# Editing a nanobody against an immunity protein

The starting design is a 116-residue nanobody that sits against the strands and a neighbouring helix of its target, an Immunity protein 30 domain-containing protein from Pseudomonadota.

Target: MNNALIMKEINKIISFCMVKGVQPSELAASIFESEYHHIESYKEGDKVVFVLSFIDRSEDDVSNIKMKYVYNESQQLISVNQKVNSGPYKIQWDRNQKLTDMLKSLAQMVPGDTALIDKLKDAIPNEFKDILYPHLKLVS

Starting nanobody: EVQLVESGGGLVQAGGSLRLSCAASGSISNFLRIGWYRQAPGKQRVVVASIRSDGSTRYSNSVKGRFTISRDNAKNTVYLQMNSLKPEDTAVYYCWLLNLFMVRYWGQGTQVTVSS

Predicted complex (target, then binder):
Amino acid sequence: MNNALIMKEINKIISFCMVKGVQPSELAASIFESEYHHIESYKEGDKVVFVLSFIDRSEDDVSNIKMKYVYNESQQLISVNQKVNSGPYKIQWDRNQKLTDMLKSLAQMVPGDTALIDKLKDAIPNEFKDILYPHLKLVS
Amino acid sequence: EVQLVESGGGLVQAGGSLRLSCAASGSISNFLRIGWYRQAPGKQRVVVASIRSDGSTRYSNSVKGRFTISRDNAKNTVYLQMNSLKPEDTAVYYCWLLNLFMVRYWGQGTQVTVSS
């Protein structure tokens, strides 16, 4: 394991922090596909919610699927949730959990290196520190 | 980002079986649908089989009862077991994935040829 591989992983994490994810305008185009029948969007506090509804047919049953995409004020996708029929929404993807998983993977590349936190603090651009610092304790 | 690589194609006698594999370079836990389509010479591609993230499956009428789609999340791999093969099953078979963000990925394809 060398510093070039570690810096490559750090750059992947920083790039992830900049990614906004799929935008509502891209999702809305799905309504033209025959199985999609409803789109709604609304604000909930400081968040924007976008819901796609579609029918998913299998050989033995028909399922009504709702996909819920939640965005923060920076237009970043923060969660994707799926509801099947009358069941509850279940988280399919979460931005903070993904970031936590990436940080844990990085920590495993440098086992026993207590200076990793300090290296990350020095390497992280100031605009991303508020995003990353809450998760850094998971790797310390 | 995600790359899909098919394998397991080849030449087989009518009535025989093949098992196609599709290995993903990344996790497939973020998918909405994963499946197979095929394209015969001079024909449009058609969906053969698919599986949703909850495990439910869908098949075209032409392959129902003969083909089985499955997946192994630990290996990031999707399979198509093809039994009772017919000459009309001859095609290039492509793996495809629709992720949770409505982005579609396709593999390069694997040739299946069924001789009479």

Numbering runs sequentially along each chain, without an antibody scheme. The nanobody's Arg33 (CDR1) and Arg52 (CDR2) form salt bridges with the target's Asp56, while CDR3 lies against a largely hydrophobic patch.

Every structure here, and every gain, loss or lack of change in binding, is a computational estimate rather than a measurement. Each step edits the parent, the best nanobody so far.

## Leu32Tyr and Arg58Ala

Leu32 in CDR1 rests against the target's Met67, and Arg58 in CDR2 grazes its Asp56. What happens when one grows and the other shrinks?

Predicted affinity increases greatly, and this becomes the parent. Tyr32 contacts the target's Phe54, Asp56, Ile65, Met67 and Gln82 and hydrogen-bonds to Asp56, while Ala58 only brushes the target's Ser58. Tyrosine looks responsible, though the edits come together.

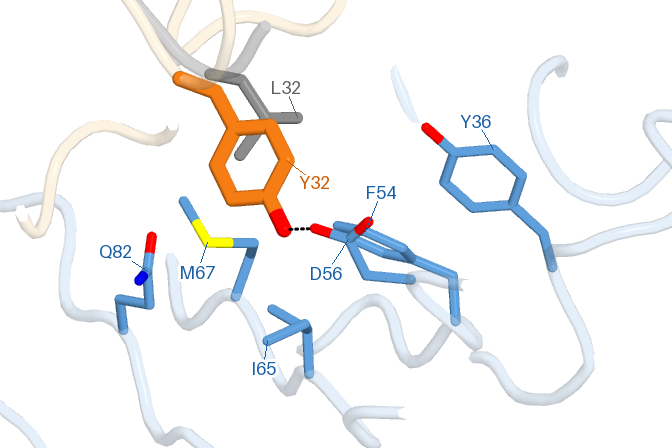
Leu32Tyr near the target's Phe54, Asp56 and Met67, with the old side chain gray, the new one orange and target residues blue. Throughout, dashed lines are the polar contacts of just the one model drawn; the text counts only contacts that most of the models share.

## Tyr32Leu and Met102Leu

Tyr32 occupies that strand site, and Met102 in CDR3 touches the target's Leu27, Tyr36 and Leu52. How does leucine fare in both places?

The pair is predicted to weaken binding sharply, so the parent stays. No reliable pose emerges to separate the edits.

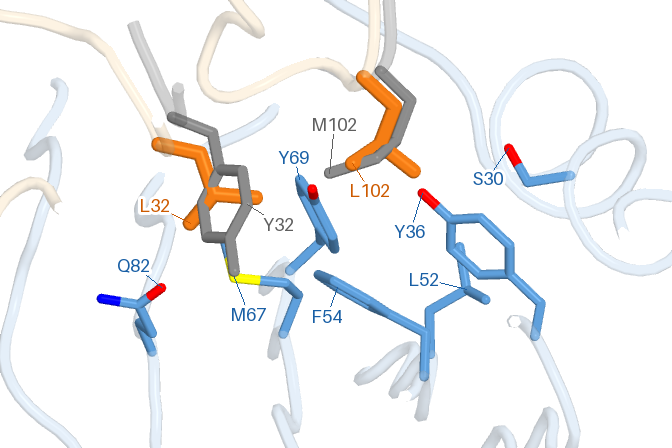
Met102Leu and Tyr32Leu with the target's Tyr36, Leu52, Phe54 and Met67.

## Tyr32Phe and Phe101Met

Tyr32 hydrogen-bonds to the target's Asp56, and Phe101 in CDR3 meets its Val22, Leu77, Val80 and Trp93. What follows from removing a hydroxyl and a ring?

Predicted affinity decreases steeply. The pose is uncertain, and either loss could be responsible.

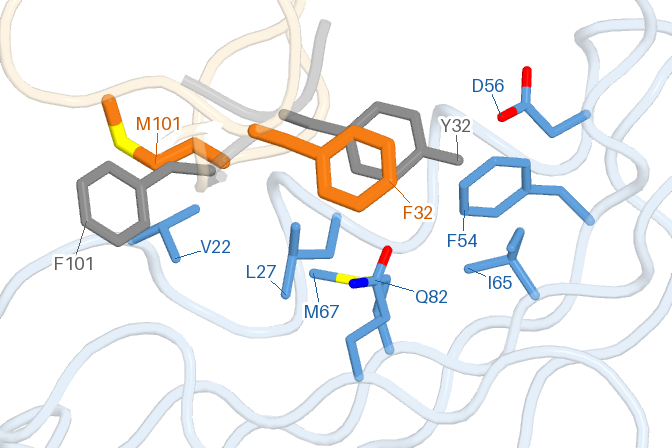
Tyr32Phe and Phe101Met with the target's Val22, Phe54 and Asp56.

## Met102Tyr

Met102 lies against the target's Leu27, Tyr36 and Leu52. How does an aromatic residue compare?

This edit is predicted to weaken binding greatly. Without a dependable pose, we can only suspect that a rigid ring fits less well than a flexible chain.

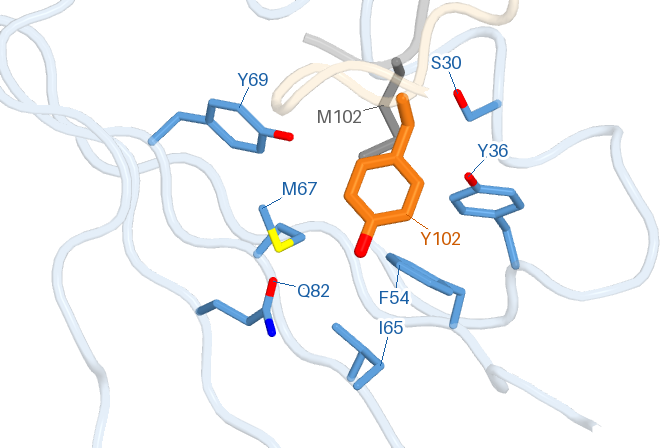
Met102Tyr, laid onto the parent's pose, near the target's Ser30, Tyr36 and Phe54.

## Phe101Met and Arg104Met

Phe101 covers the hydrophobic patch, and Arg104 in CDR3 pairs with the target's Glu33. What do methionines do here?

A large decrease in predicted affinity follows. Met101 retains only the target's Val22, Met104 finds no lasting partner, and Met102 loses the target's Leu27 and Leu52. CDR3 appears to loosen as a whole.

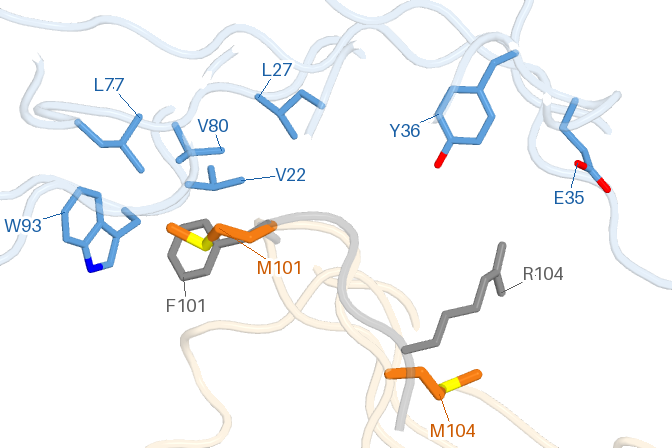
Phe101Met and Arg104Met with the target's Val22, Leu77, Val80 and Trp93.

## Asn30Asp and Tyr32Leu

Asn30 in CDR1 skims the target's Trp93 and Lys98, while Tyr32 spans its strands. What comes of adding a charge and shrinking the ring to leucine?

Binding is predicted to weaken substantially. Asp30 gains a salt bridge to the target's Lys98 and Arg33 adds contact with its Asp56, but Leu32 reaches only its Met67. The lost tyrosine contacts probably outweigh those gains.

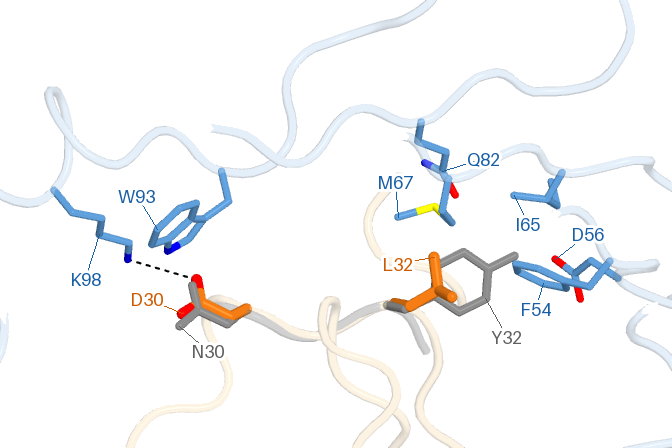
Tyr32Leu and Asn30Asp with the target's Met67, Trp93 and Lys98.

## Leu100His and Met102Asn

Leu100 in CDR3 touches the target's Gln92 and makes a backbone hydrogen bond to its Tyr69; Met102 contacts its Leu27, Tyr36 and Leu52. How do polar replacements fare?

Predicted affinity decreases markedly, and the model cannot place the nanobody reliably. Burying polar groups among greasy side chains may be costly.

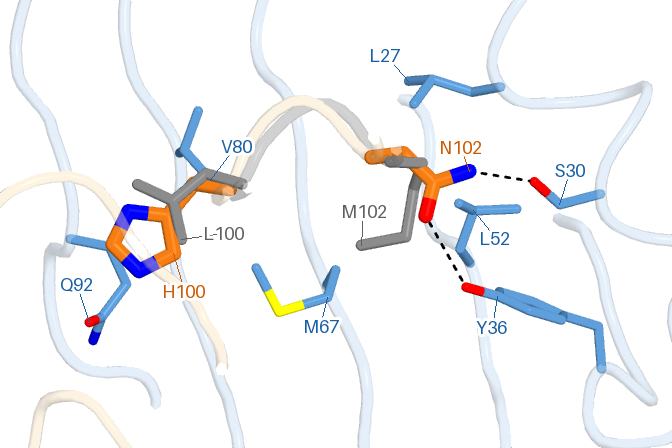
Met102Asn and Leu100His with the target's Leu27, Leu52 and Gln92.

## Tyr32Trp

Tyr32 lies against the target's Phe54, Ile65 and Met67 and bonds to its Asp56. What does a larger ring do?

It is predicted to weaken binding greatly. Trp32 keeps most of the packing but hydrogen-bonds to the target's Gln82 instead, suggesting that ring shape or the Asp56 bond matters.

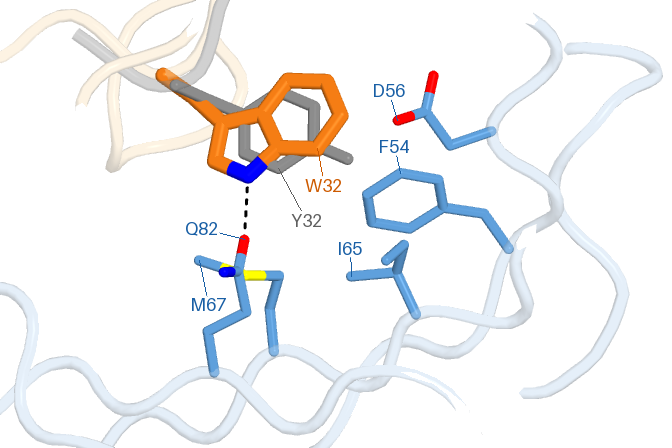
Tyr32Trp with the target's Phe54, Asp56 and Gln82.

## Tyr32Met

Tyr32 offers that same site a flat face and a hydroxyl. How does a flexible chain compare?

Predicted affinity decreases sharply. No trustworthy pose results, though methionine plainly supplies neither feature.

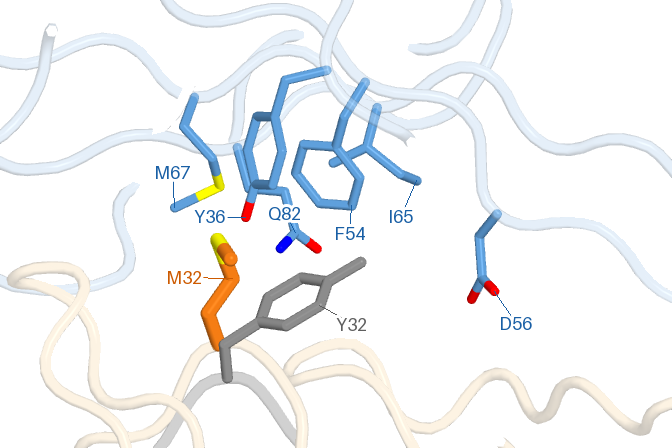
Tyr32Met with the target's Phe54, Asp56 and Met67.

## Ser29Ala and Ala58Arg

Ser29 in CDR1 grazes the target's Lys98, and Ala58 brushes the target's Ser58. What happens when the serine is trimmed and the arginine returns?

Predicted affinity increases, and both edits enter the parent. Ala29 has no steady partner. Arg58 now forms salt bridges with the target's Asp56 and Asp61 and hydrogen-bonds to its Ser58 and Asp56 backbone. This match to an acidic region is the likelier cause, though it is not isolated.

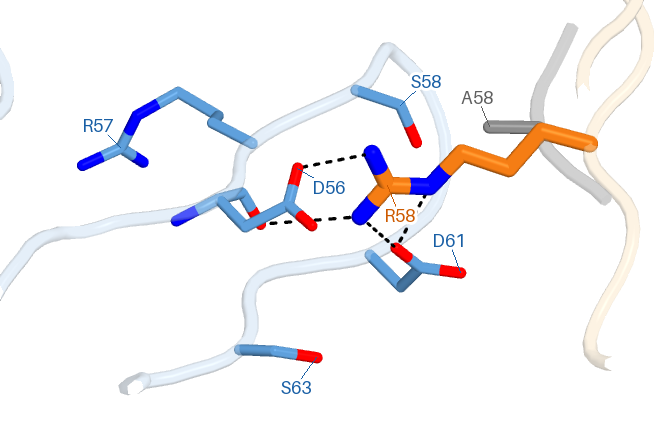
Ala58Arg with the target's Asp56, Ser58 and Asp61.

## Arg33Phe

Arg33 forms a salt bridge with the target's Asp56. What if a ring replaces the charge?

The swap is predicted to weaken binding considerably. Phe33 hardly reaches that aspartate. New hydrogen bonds from Ser53 and Asn61 to the target's Gln92 and Asp60, respectively, apparently cannot replace the charge pair.

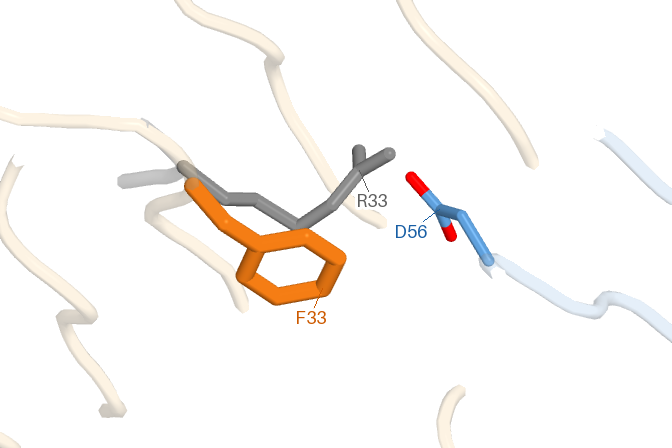
Arg33Phe beside the target's Asp56.

## Arg58Val and Phe101Ile

Arg58 engages the target's Asp56, Ser58 and Asp61, and Phe101 its Val22, Leu77 and Val80. How do branched side chains compare?

Predicted affinity decreases heavily. With the pose unresolved, the lost charge and the lost ring both remain suspects.

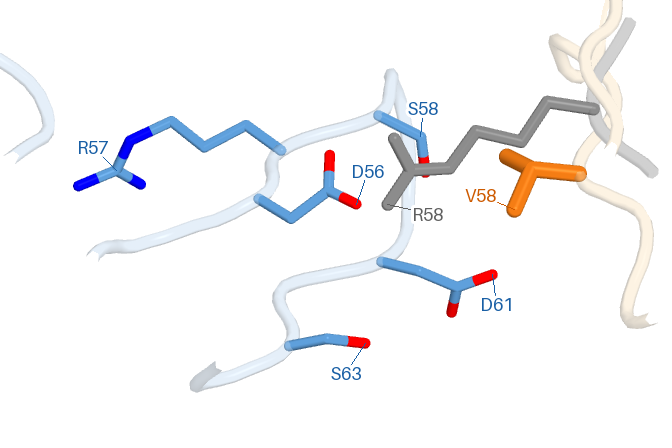
Arg58Val with the target's Asp56, Ser58 and Asp61.

## Leu100Val and Met102Val

Leu100 meets the target's Tyr69 and Gln92, and Met102 its Leu27, Tyr36 and Leu52. What does shortening both do?

Binding is predicted to weaken greatly, with no convincing pose. Valine stays hydrophobic but may lack the reach at either position.

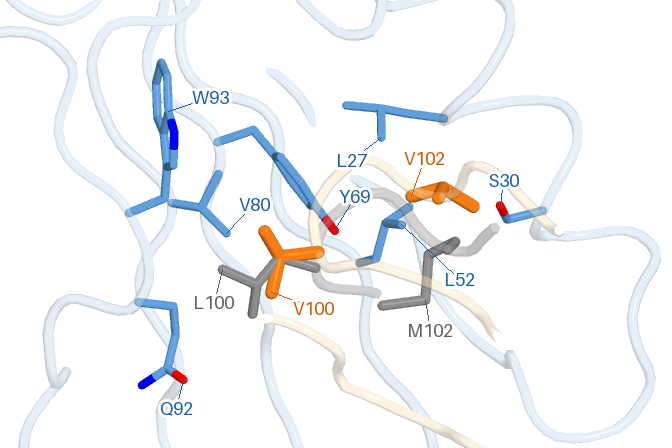
Leu100Val and Met102Val with the target's Leu27, Leu52 and Gln92.

## Ser53Asn

Ser53 in CDR2 hydrogen-bonds to the target's Gln82. What changes with a longer polar side chain?

The edit is predicted to strengthen binding and joins the parent. Asn53 bonds to the target's Gln82 and Gln92, and Met102 gains contact with its Phe54. An amide, which both donates and accepts hydrogen bonds, seems well placed between these glutamines.

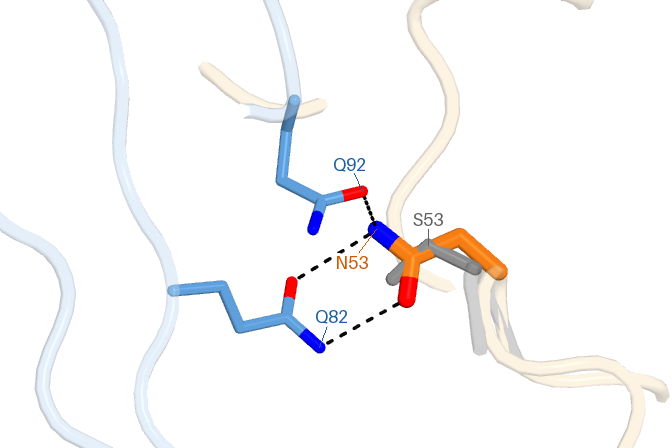
Ser53Asn with the target's Gln82 and Gln92.

## Tyr32Trp and Arg58Thr

Tyr32 and Arg58 both bond to the target's Asp56. What results from changing them together?

Predicted affinity decreases greatly. Trp32 again bonds to the target's Gln82, Thr58 merely touches its Ser58, and Arg52 loses a hydrogen bond to its Ser63. The thinner network around Asp56 probably explains the decline.

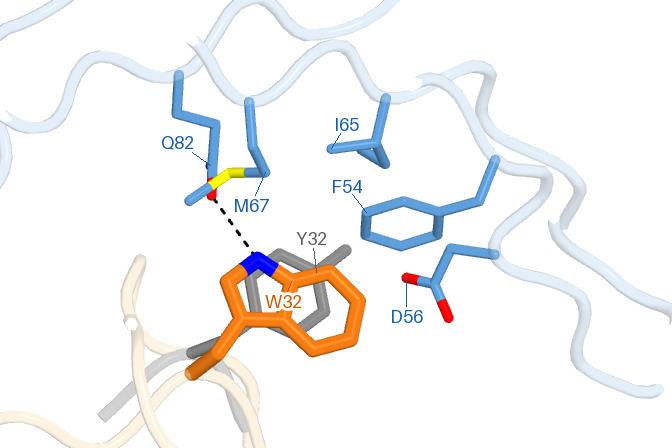
Tyr32Trp with the target's Phe54, Asp56 and Gln82.

## Asn53His and Arg104Tyr

Asn53 links the target's Gln82 and Gln92, while Arg104 pairs with its Glu33. How do rings fare here?

They are predicted to weaken binding sharply. His53 keeps the glutamine bonds and adds packing, and Met102 reaches the target's Met67. However, Tyr104 has no stable partner and Arg52 loses the target's Ser63. The missing salt bridge is a plausible cause, but histidine is not cleared.

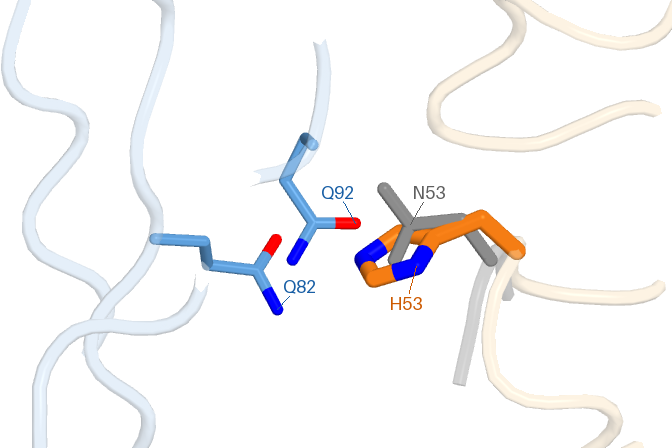
Asn53His with the target's Gln82 and Gln92.

## Tyr32Leu

Tyr32 now contacts the target's Phe54, Asp56, Ile65 and Gln82. What does leucine do as a lone edit?

Predicted affinity decreases steeply. Leu32 touches only the target's Phe54 and Met67. Nearby contacts rearrange, with Arg58 losing its bond to the target's Asp56 backbone and taking over its Ser63 from Arg52. This supports tyrosine as the source of the first step's gain.

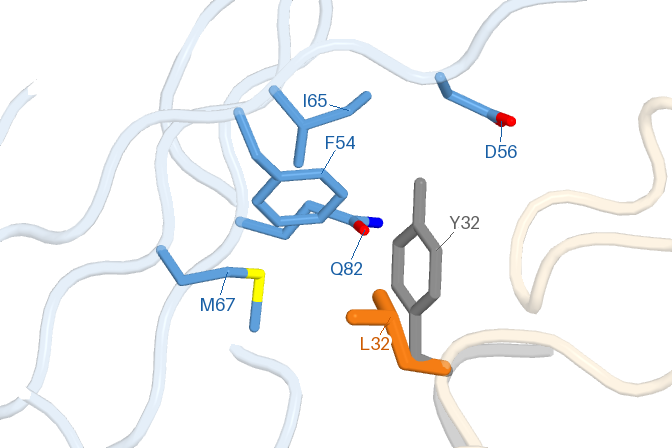
Tyr32Leu with the target's Phe54, Asp56 and Met67.

## Met102Ile

Met102 reaches the target's Leu27, Tyr36, Leu52 and Phe54. How does a branched residue of similar size compare?

Isoleucine is predicted to weaken binding, though less severely than the other rejected changes. It keeps only the target's Leu27, suggesting that the site suits a long, unbranched chain.

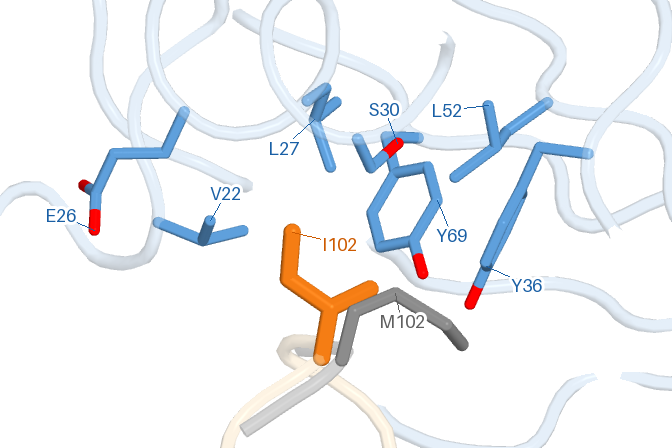
Met102Ile with the target's Leu27, Tyr36 and Leu52.

## What this target wants

The best design carries Ser29Ala, Leu32Tyr and Ser53Asn, with Arg58 restored. Its modelled interface is confident, and its predicted affinity is far above that of the start.

Final nanobody: EVQLVESGGGLVQAGGSLRLSCAASGSIANFYRIGWYRQAPGKQRVVVASIRNDGSTRYSNSVKGRFTISRDNAKNTVYLQMNSLKPEDTAVYYCWLLNLFMVRYWGQGTQVTVSS

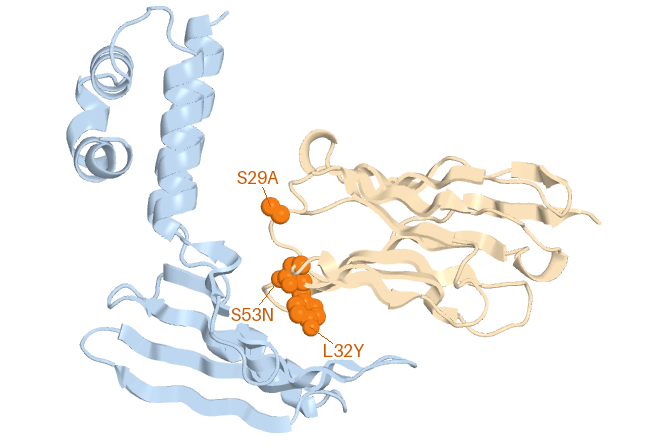
The final complex, with the target pale blue, the nanobody pale orange and side chains that differ from the start as orange spheres.

The predictions favor tyrosine at nanobody position 32, laying a ring on the target's strands and bonding to its Asp56. They favor positive charge around that acidic region, supplied by the nanobody's Arg33, Arg52 and Arg58, and asparagine at 53 between the target's Gln82 and Gln92. In the framework, Asn61 and Lys64 also meet the target's Glu59 and Asp60, but neither is tested.

In CDR3, they favor flexible, hydrophobic Met102. Leu100 and Phe101 appear to supply packing and Arg104 a salt bridge to the target's Glu33, although these are only edited in pairs. The predictions argue against replacing Tyr32, removing the arginines' charges, or putting a branched or aromatic side chain at 102.